# Shaping a minibinder against FliJ

The target was the flagellar protein FliJ from Thermodesulfovibrio.

Target sequence: MNTKALNMILKLRQWEEELEKQKFISILSEKKKIETYINEIEKRFNQLSLSSNSLLSDELAFVYSEIQYLIEEIIKTNEILKKIDSEVELQREIYEEAFKEKKKIERLYDKIISTIKAYREILEEKMISDIFISRLRSD

Starting sequence of the 68-residue minibinder: MKKSDKRIVKLVLKLILRLIKIGRRSNPKVVEKMAIKILKKLEKNGLLSSEVVDHMKDLIPRKIKELQ

Folding the sequences together gives this model.
Amino acid sequence: MNTKALNMILKLRQWEEELEKQKFISILSEKKKIETYINEIEKRFNQLSLSSNSLLSDELAFVYSEIQYLIEEIIKTNEILKKIDSEVELQREIYEEAFKEKKKIERLYDKIISTIKAYREILEEKMISDIFISRLRSD
Amino acid sequence: MKKSDKRIVKLVLKLILRLIKIGRRSNPKVVEKMAIKILKKLEKNGLLSSEVVDHMKDLIPRKIKELQ
């Protein structure tokens, strides 16, 4: 097996893993934005609840209309969040698979490099021994 | 029940209680009808289970009477 070819495969797997990691981070960022918007909807309703005023005779119709608007926004946002959650889980699986594939190649590369180093040590020891024997015979 | 589902239920309870409080000087049947429409809309869109909606339907008349 050619070590240059294996190193190129390792670099490809590292690139693929990093690409999928960045996609996963991006989707999580989108999810956080949607969750923040839901929190903002909750704050808007709580603020309206604190402004209770019995001086306006048609306040019920106005509040009902505002509640209907908030309910529509919750329905829309929850549908978007469900889609994002599905995308998060799918991208998580893709990233985890890319990570596993990278680790497989890393372990193989490390094993081959260790074998090459062990072989080089044997050759170096033999070369040193040959030099020593040659000097004992010198003349 | 998922953590996000519990948040939606809590928000809906706050919305219904707010509607009942503001409508305390109004016809209680009108206020009850409004609250039930909200619950049915959320049930139709899958945000509330039929079990939660049925439970809340039983509570609404009692809360209207309590606050009026």

Every verdict on binding, like every structure described here, came from computation rather than measurement.

## The contact faces of helices 1 and 2

Round 1 combined K14R, L15I and I22L in the binder's helix 1 with M34K in helix 2, for a large predicted loss. In the starting design, binder Leu15 had rested against target Phe45, Ile67 and Ile71, binder Ile22 against target Val63, and binder Met34 against target Leu60 and Tyr64. The variant could not be placed reliably. A lysine charge in Met34's nonpolar surroundings may have been costly, but no swap could be singled out.

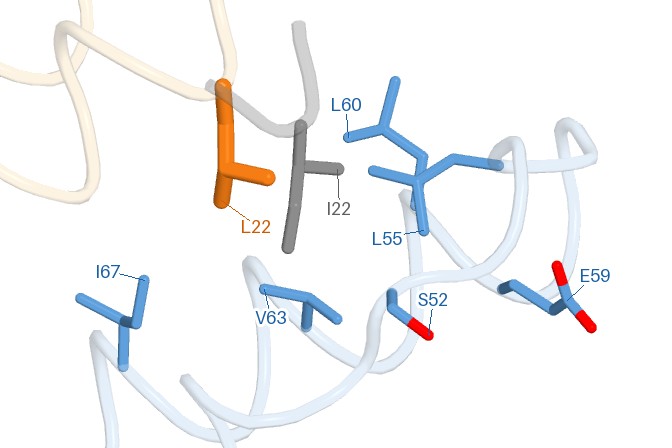
The I22L swap near target Leu55, Leu60 and Val63, with the old side chain gray, the new one orange and target residues blue. Here and below, any dashes link polar atoms that lie close in one sampled model; the text counts only contacts that most of the models share.

Round 2 tried I22L alone, and predicted binding stayed about level. The side chain traded target Val63 for Leu55, with which the residue also formed a hydrogen bond between backbones. One aliphatic contact apparently substituted for another, and the starting design remained the incumbent.

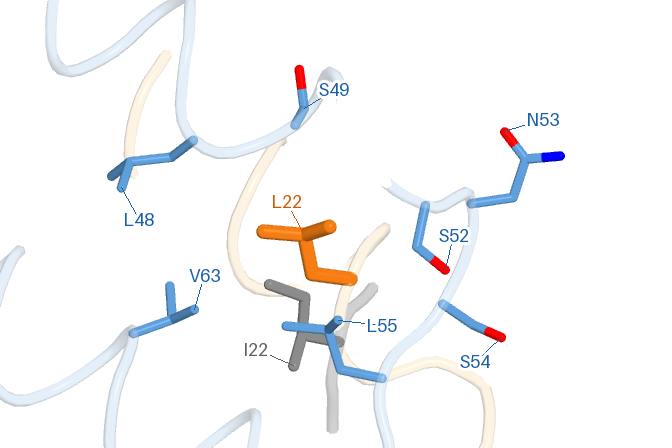
The I22L swap beside target Ser54, Leu55 and Val63.

Round 3 brought K14E, R18A and R25K to helix 1 and L42Y to helix 2, a set predicted to impair binding severely. Binder Lys14 and Arg25 had only grazed the target, whereas Arg18 had lain against target Phe45 and Ser49, and binder Leu42 against target Ile71. No dependable complex emerged. Alanine may have left a gap, or tyrosine may have crowded a site that fitted leucine.

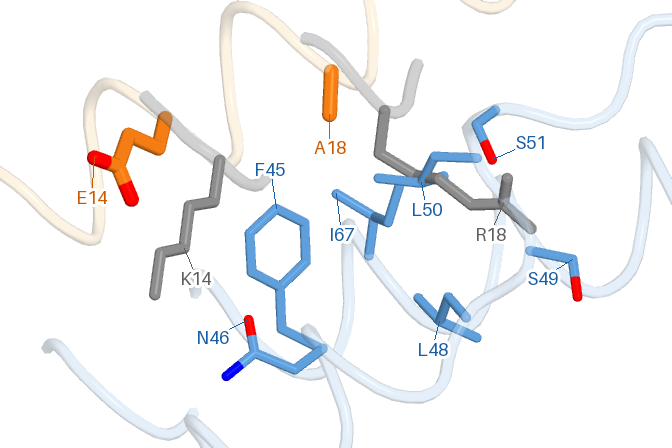
The R18A and K14E swaps near target Phe45, Asn46 and Ser49.

Round 4 made the helix 2 swap A35I, which gave a predicted gain. Neither side chain kept a steady hold on the target, but the binder shifted. Its Ser4 and Asp5 gained hydrogen bonds to target Asn78 and its Lys2 met target Lys82, while some packing on target Ile71 and Ile75 disappeared. The bulkier isoleucine probably acted indirectly, perhaps by altering how the binder's helices sat together. A35I was carried forward in the new incumbent.

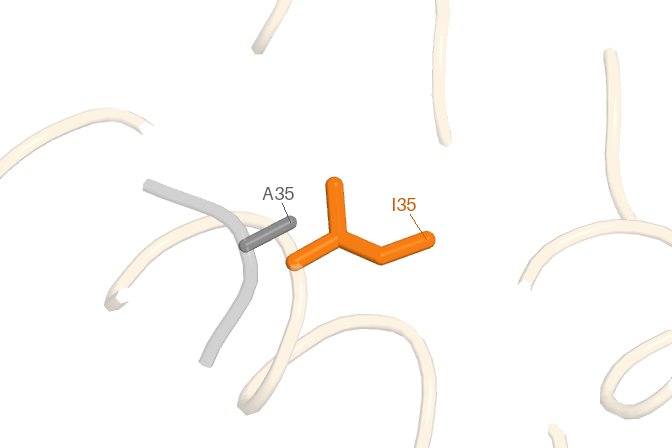
The A35I swap, with no target residue near enough to be drawn.

In round 5, R7N and V12E in helix 1 joined V30S and I38F in helix 2, and the predicted loss was large. Binder Arg7 had made a hydrogen bond to target Asn39 and a salt bridge with target Glu42. Binder Val12 and Val30 had covered target Ile71 and Leu60, respectively. Polar replacements plausibly suited those hydrocarbon partners poorly, although the variant gave no trustworthy arrangement to inspect.

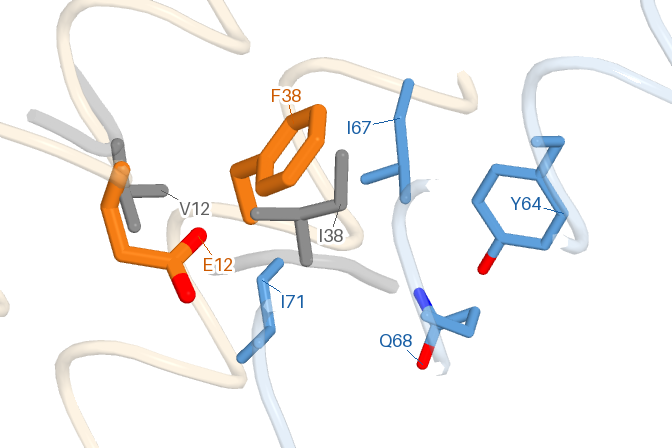
The I38F and V12E swaps, laid onto the earlier design's pose, near target Tyr64, Ile67 and Ile71.

Round 6 grouped D5E, L11F and I22V in helix 1 with I38F, and was predicted to impair binding sharply. Binder Leu11 had leaned on target Glu42 and Phe45, and binder Ile38 on target Tyr64, Ile67 and Ile71. The new contacts could not be established. Aromatic rings might have overfilled these sites, but neither phenylalanine was tested alone.

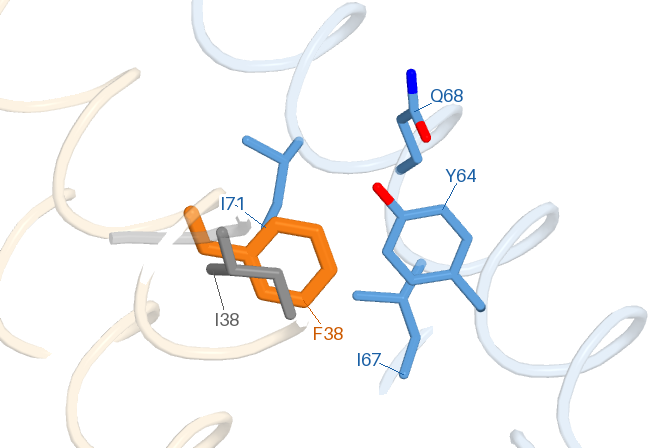
The I38F swap among target Tyr64, Ile67, Gln68 and Ile71.

Round 7 introduced I8Y and L11K in helix 1, N27T in the connecting loop and K41F in helix 2, at a heavy predicted loss. Binder Ile8 had nestled against target Ile74, Ile75 and Asn78, and binder Asn27 had hydrogen-bonded to the backbone of target Leu55. Binder Lys41 had supplied a hydrogen bond to target Gln68 and a salt bridge to target Glu72, which a phenylalanine side chain cannot reproduce. With the variant's placement uncertain, each swap's share remained unknown.

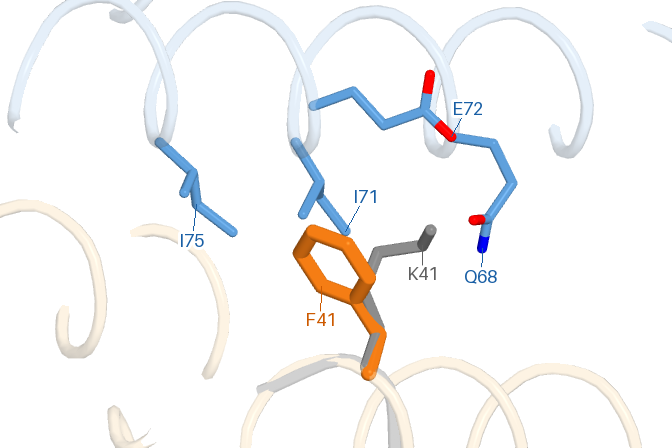
The K41F swap, laid onto the earlier design's pose, near target Gln68, Glu72 and Ile75.

## The amino-terminal end and its polar neighbours

Round 8 tested S4G near the start of helix 1, leaving predicted binding essentially unchanged. The serine's hydrogen bond to target Asn78 gave way to a glancing touch, suggesting that this bond contributed little. The swap was not kept.

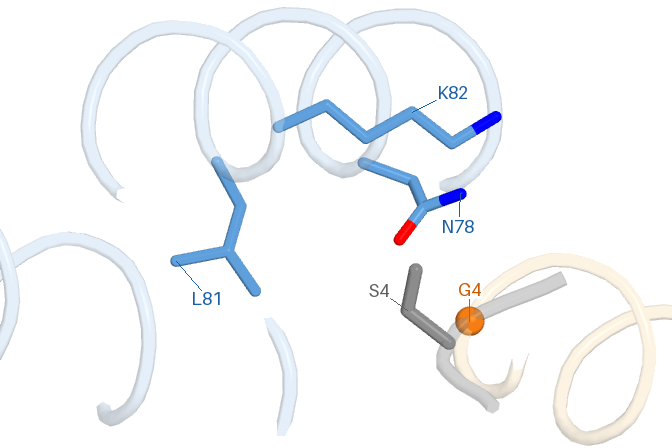
The S4G swap near target Asn78, Leu81 and Lys82.

Round 9 made the single swap R7K in helix 1, and a large predicted loss followed. Arginine had engaged target Asn39 and Glu42, while the lysine variant had no convincing docked position. Lysine retains the charge but lacks arginine's reach and broad hydrogen-bonding group. Charge alone evidently did not suffice in this design, though that did not prove the old bonds indispensable.

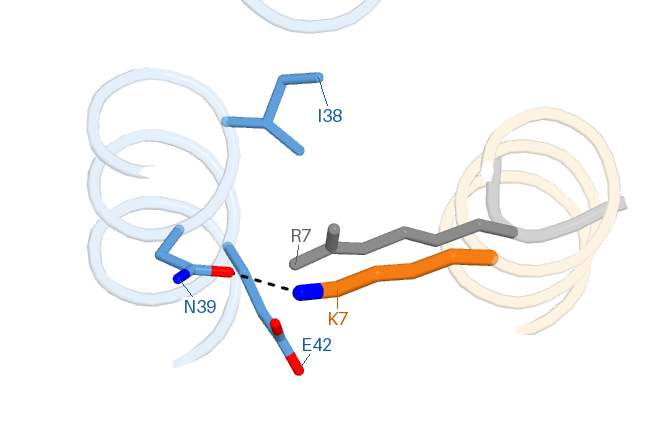
The R7K swap beside target Ile38, Asn39 and Glu42.

Round 10 combined K2E in the opening loop with D5N, L11P and L19T in helix 1, and was predicted to impair binding greatly. Binder Lys2 had touched target Lys82, binder Asp5 had formed a salt bridge with that same residue, and binder Leu19 had contacted target Ile67. No reliable complex was obtained. Proline's tendency to break helices made L11P a reasonable suspect, though an unconfirmed one.

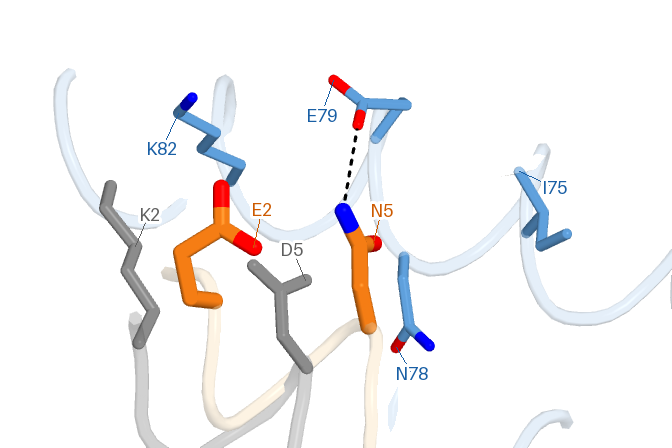
The D5N and K2E swaps near target Asn78, Glu79 and Lys82.

Round 11 placed N45K at the end of helix 2, for a predicted loss. Lysine preserved the asparagine's contact with target Ile75 and added a salt bridge to target Glu72. Elsewhere, however, binder Lys2 parted from target Lys82, and binder Met34 from target Leu60. The new ion pair may have been worth less than the packing surrendered, and the A35I design stayed the incumbent.

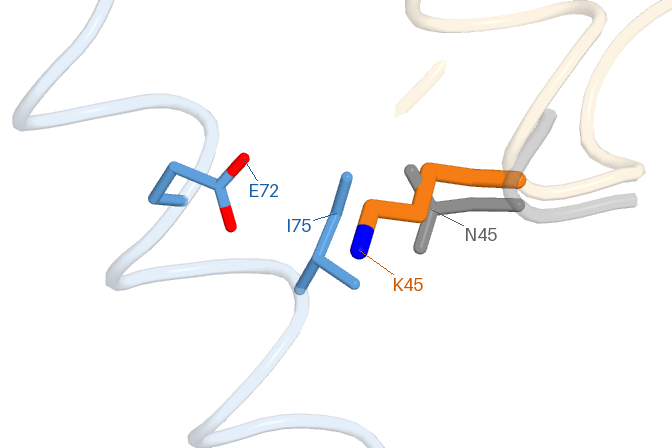
The N45K swap beside target Glu72 and Ile75.

## The middle of helix 1 and the opening loop

Round 12 applied D5Q, K14R, L15I and R18F along helix 1, together predicted to improve binding. The binder shifted, and where its Arg18 had merely brushed target Leu50, Phe18 spread across target Phe45, Ser49, Ser52, Val63 and Ile67. Binder Arg14, replacing a lysine with no lasting partner, formed a salt bridge with target Glu42, lay against target Phe45 and hydrogen-bonded to target Asn46. Binder Ile15 retained target Phe45 and Ile67 and added Ile71, while binder Gln5 gave up the aspartate's bonds to target Asn78 and Lys82.

A broad ring on a largely nonpolar patch, flanked by complementary charges, offered a plausible explanation, but the gain belonged to the set. All four swaps entered the incumbent. K14R and L15I had also appeared in round 1, showing how little a combined loss can reveal about its members.

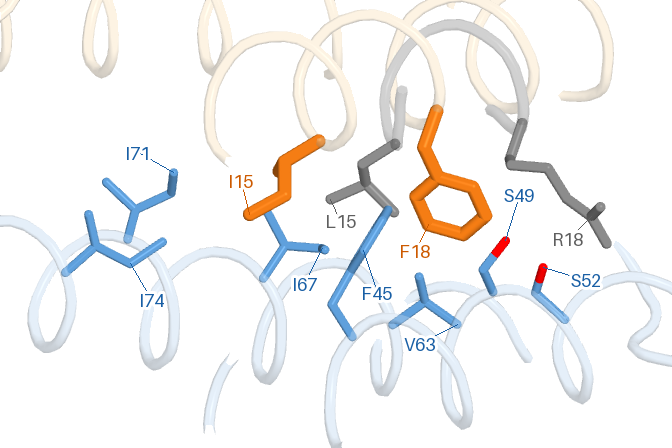
The R18F and L15I swaps among target Phe45, Ser49, Val63, Ile67 and Ile71.

Round 13 tried K2R in the opening loop, with no appreciable change in predicted binding. Arginine kept the lysine's contact with target Asp85 and added a salt bridge to it. Competition from water may have limited the value of so peripheral a pair, and the incumbent stood.

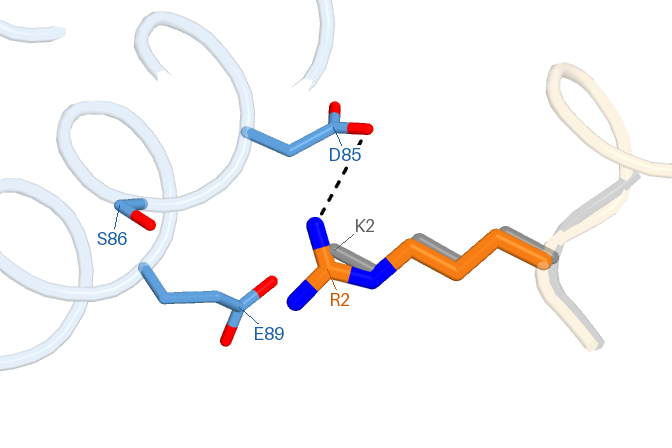
The K2R swap near target Asp85, Ser86 and Glu89.

Round 14 made the helix 1 swap F18I, which was predicted to impair binding severely. Isoleucine still reached target Phe45 and Ser49 but lost Ser52, Val63 and Ile67. This isolated change suggested that hydrophobicity was not enough at binder position 18, and that the ring's length and breadth were needed to span the patch.

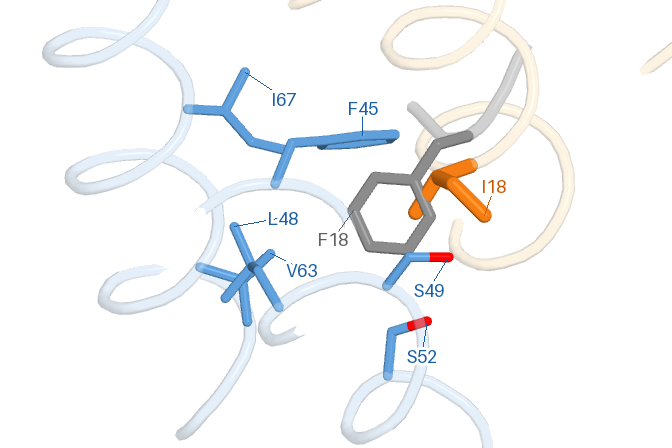
The F18I swap among target Phe45, Ser49, Ser52, Val63 and Ile67.

## The rim and the length of helix 1

Round 15 put V31Y into helix 2, and predicted binding held about steady. Valine's packing against target Tyr64 was replaced by a hydrogen bond to the backbone of target Leu60. The exchange appeared roughly even, so the incumbent kept valine.

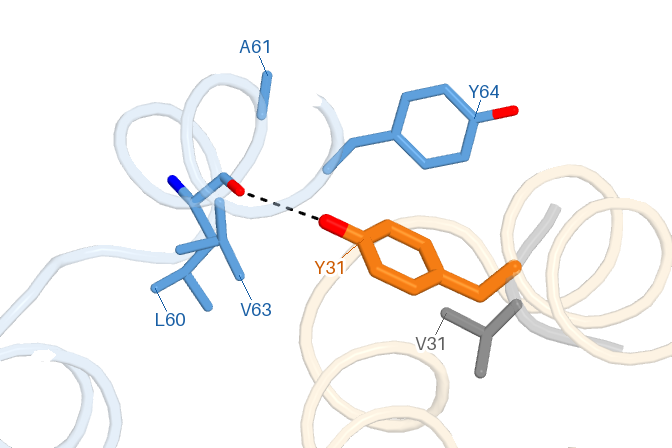
The V31Y swap beside target Leu60 and Tyr64.

Round 16 tested S4I in helix 1 and was neutral for predicted binding. Serine had only skimmed the surface, whereas isoleucine settled against target Glu35, Ile38 and Leu81. Losses elsewhere may have offset this, including the contact of binder Ile22 with target Leu60 and the hydrogen bond from binder Arg25 to the backbone of target Ser52. Serine was retained.

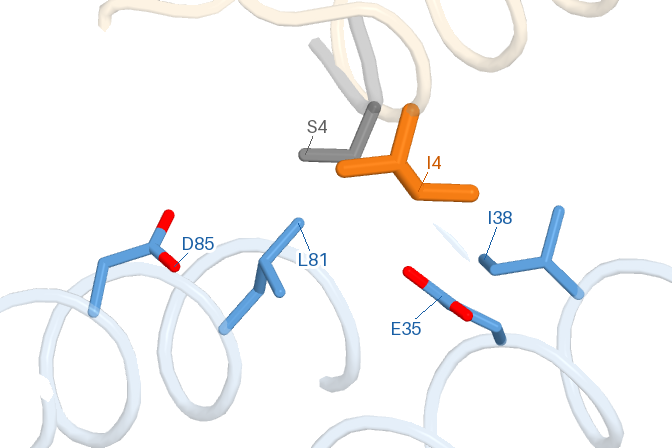
The S4I swap near target Glu35, Ile38, Leu81 and Asp85.

Round 17 joined the loop swaps K2Q and L47G to S4D and F18L in helix 1, producing a large predicted loss. Binder Leu18 held target Phe45, Ser49 and Ile67 but missed Ser52 and Val63. Binder Asp4 found a salt bridge with target Lys31, yet sat near the like charges of target Glu35 and Asp85. The loop swaps removed packing on target Asp85 and Asn78. The reduced coverage at position 18 echoed round 14, although any of these changes could have contributed.

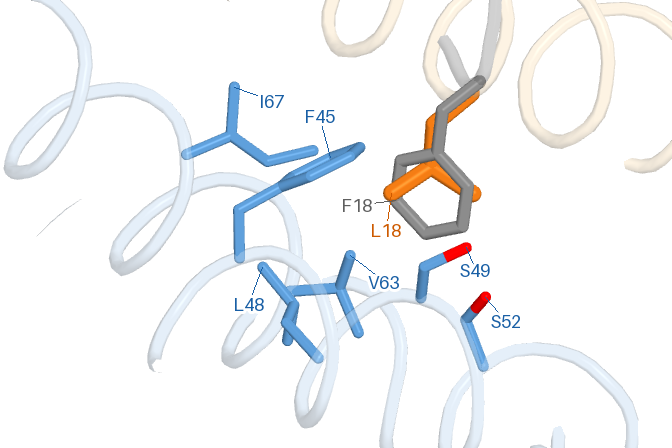
The F18L swap among target Phe45, Ser49, Ser52, Val63 and Ile67.

Round 18 introduced K21R in helix 1, and predicted binding scarcely moved. Neither side chain had a persistent target partner, which fitted the neutral result, and the swap was left behind.

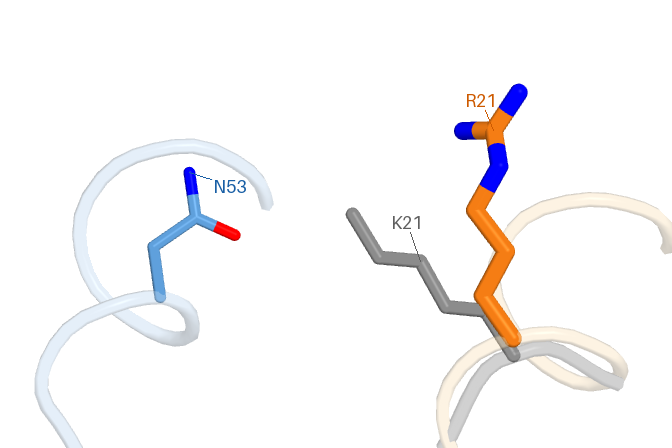
The K21R swap near target Asn53.

Round 19 tried R7N alone in helix 1, leaving predicted binding much the same and the incumbent in place. Asparagine lost both the hydrogen bond to target Asn39 and the salt bridge with target Glu42. The contrast with round 9 was not explained by contacts at this position. Binder Arg14, by now also paired with target Glu42, may have made binder Arg7 dispensable.

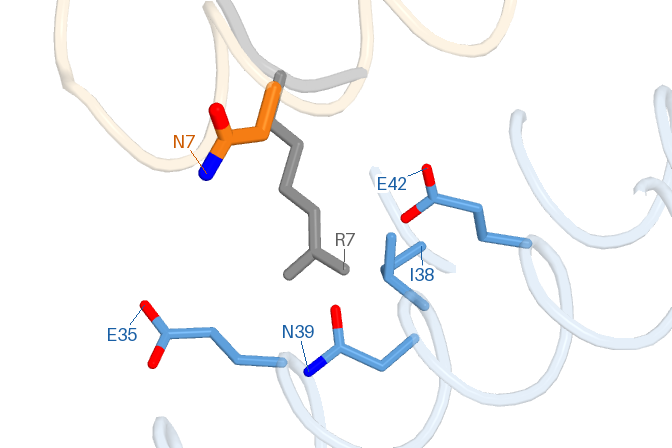
The R7N swap near target Glu35, Ile38, Asn39 and Glu42.

## The assembled interface

The best design carried D5Q, K14R, L15I, R18F and A35I. Its interface was modelled with confidence and represented a large predicted gain over the start.

Final sequence: MKKSQKRIVKLVLRIILFLIKIGRRSNPKVVEKMIIKILKKLEKNGLLSSEVVDHMKDLIPRKIKELQ

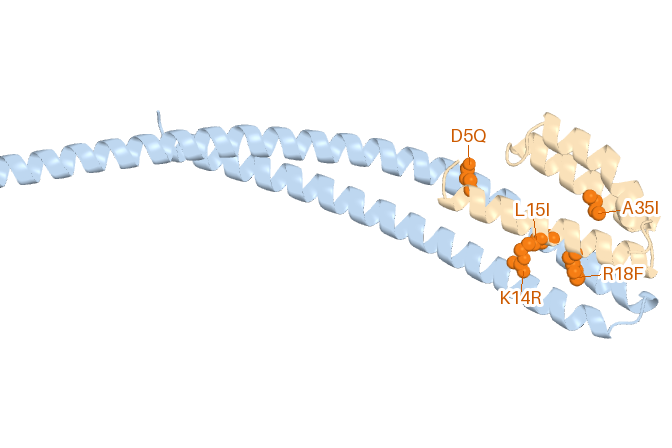
The final complex, with the target pale blue, the binder pale orange and side chains that differ from the start as orange spheres.

The predictions favored a broad aromatic side chain at binder position 18, spanning the target from Phe45 to Val63 and Ile67. Around it, aliphatic residues at binder positions 8, 11, 12, 15, 19, 22, 34, 38 and 42 covered a hydrophobic strip that included target Tyr64, Ile67, Ile71, Ile74 and Ile75, though most were never varied alone. Isoleucine at binder position 35 appeared to help indirectly. Along the borders, the favored design set its Arg7 and Arg14 against target Glu42 and its Lys41 against target Glu72, while its Asn45 hydrogen-bonded to target Asn78 and Glu79.

Single swaps argued against isoleucine at binder position 18 and, in an earlier incumbent, lysine at positions 7 and 45. Combined swaps warned more tentatively against putting charges, proline or additional large rings into the aliphatic face. Extra salt bridges and packing at the rim brought no predicted gain by themselves, so the predictions favored keeping the central hydrophobic patch fully covered over adding contacts at its edges.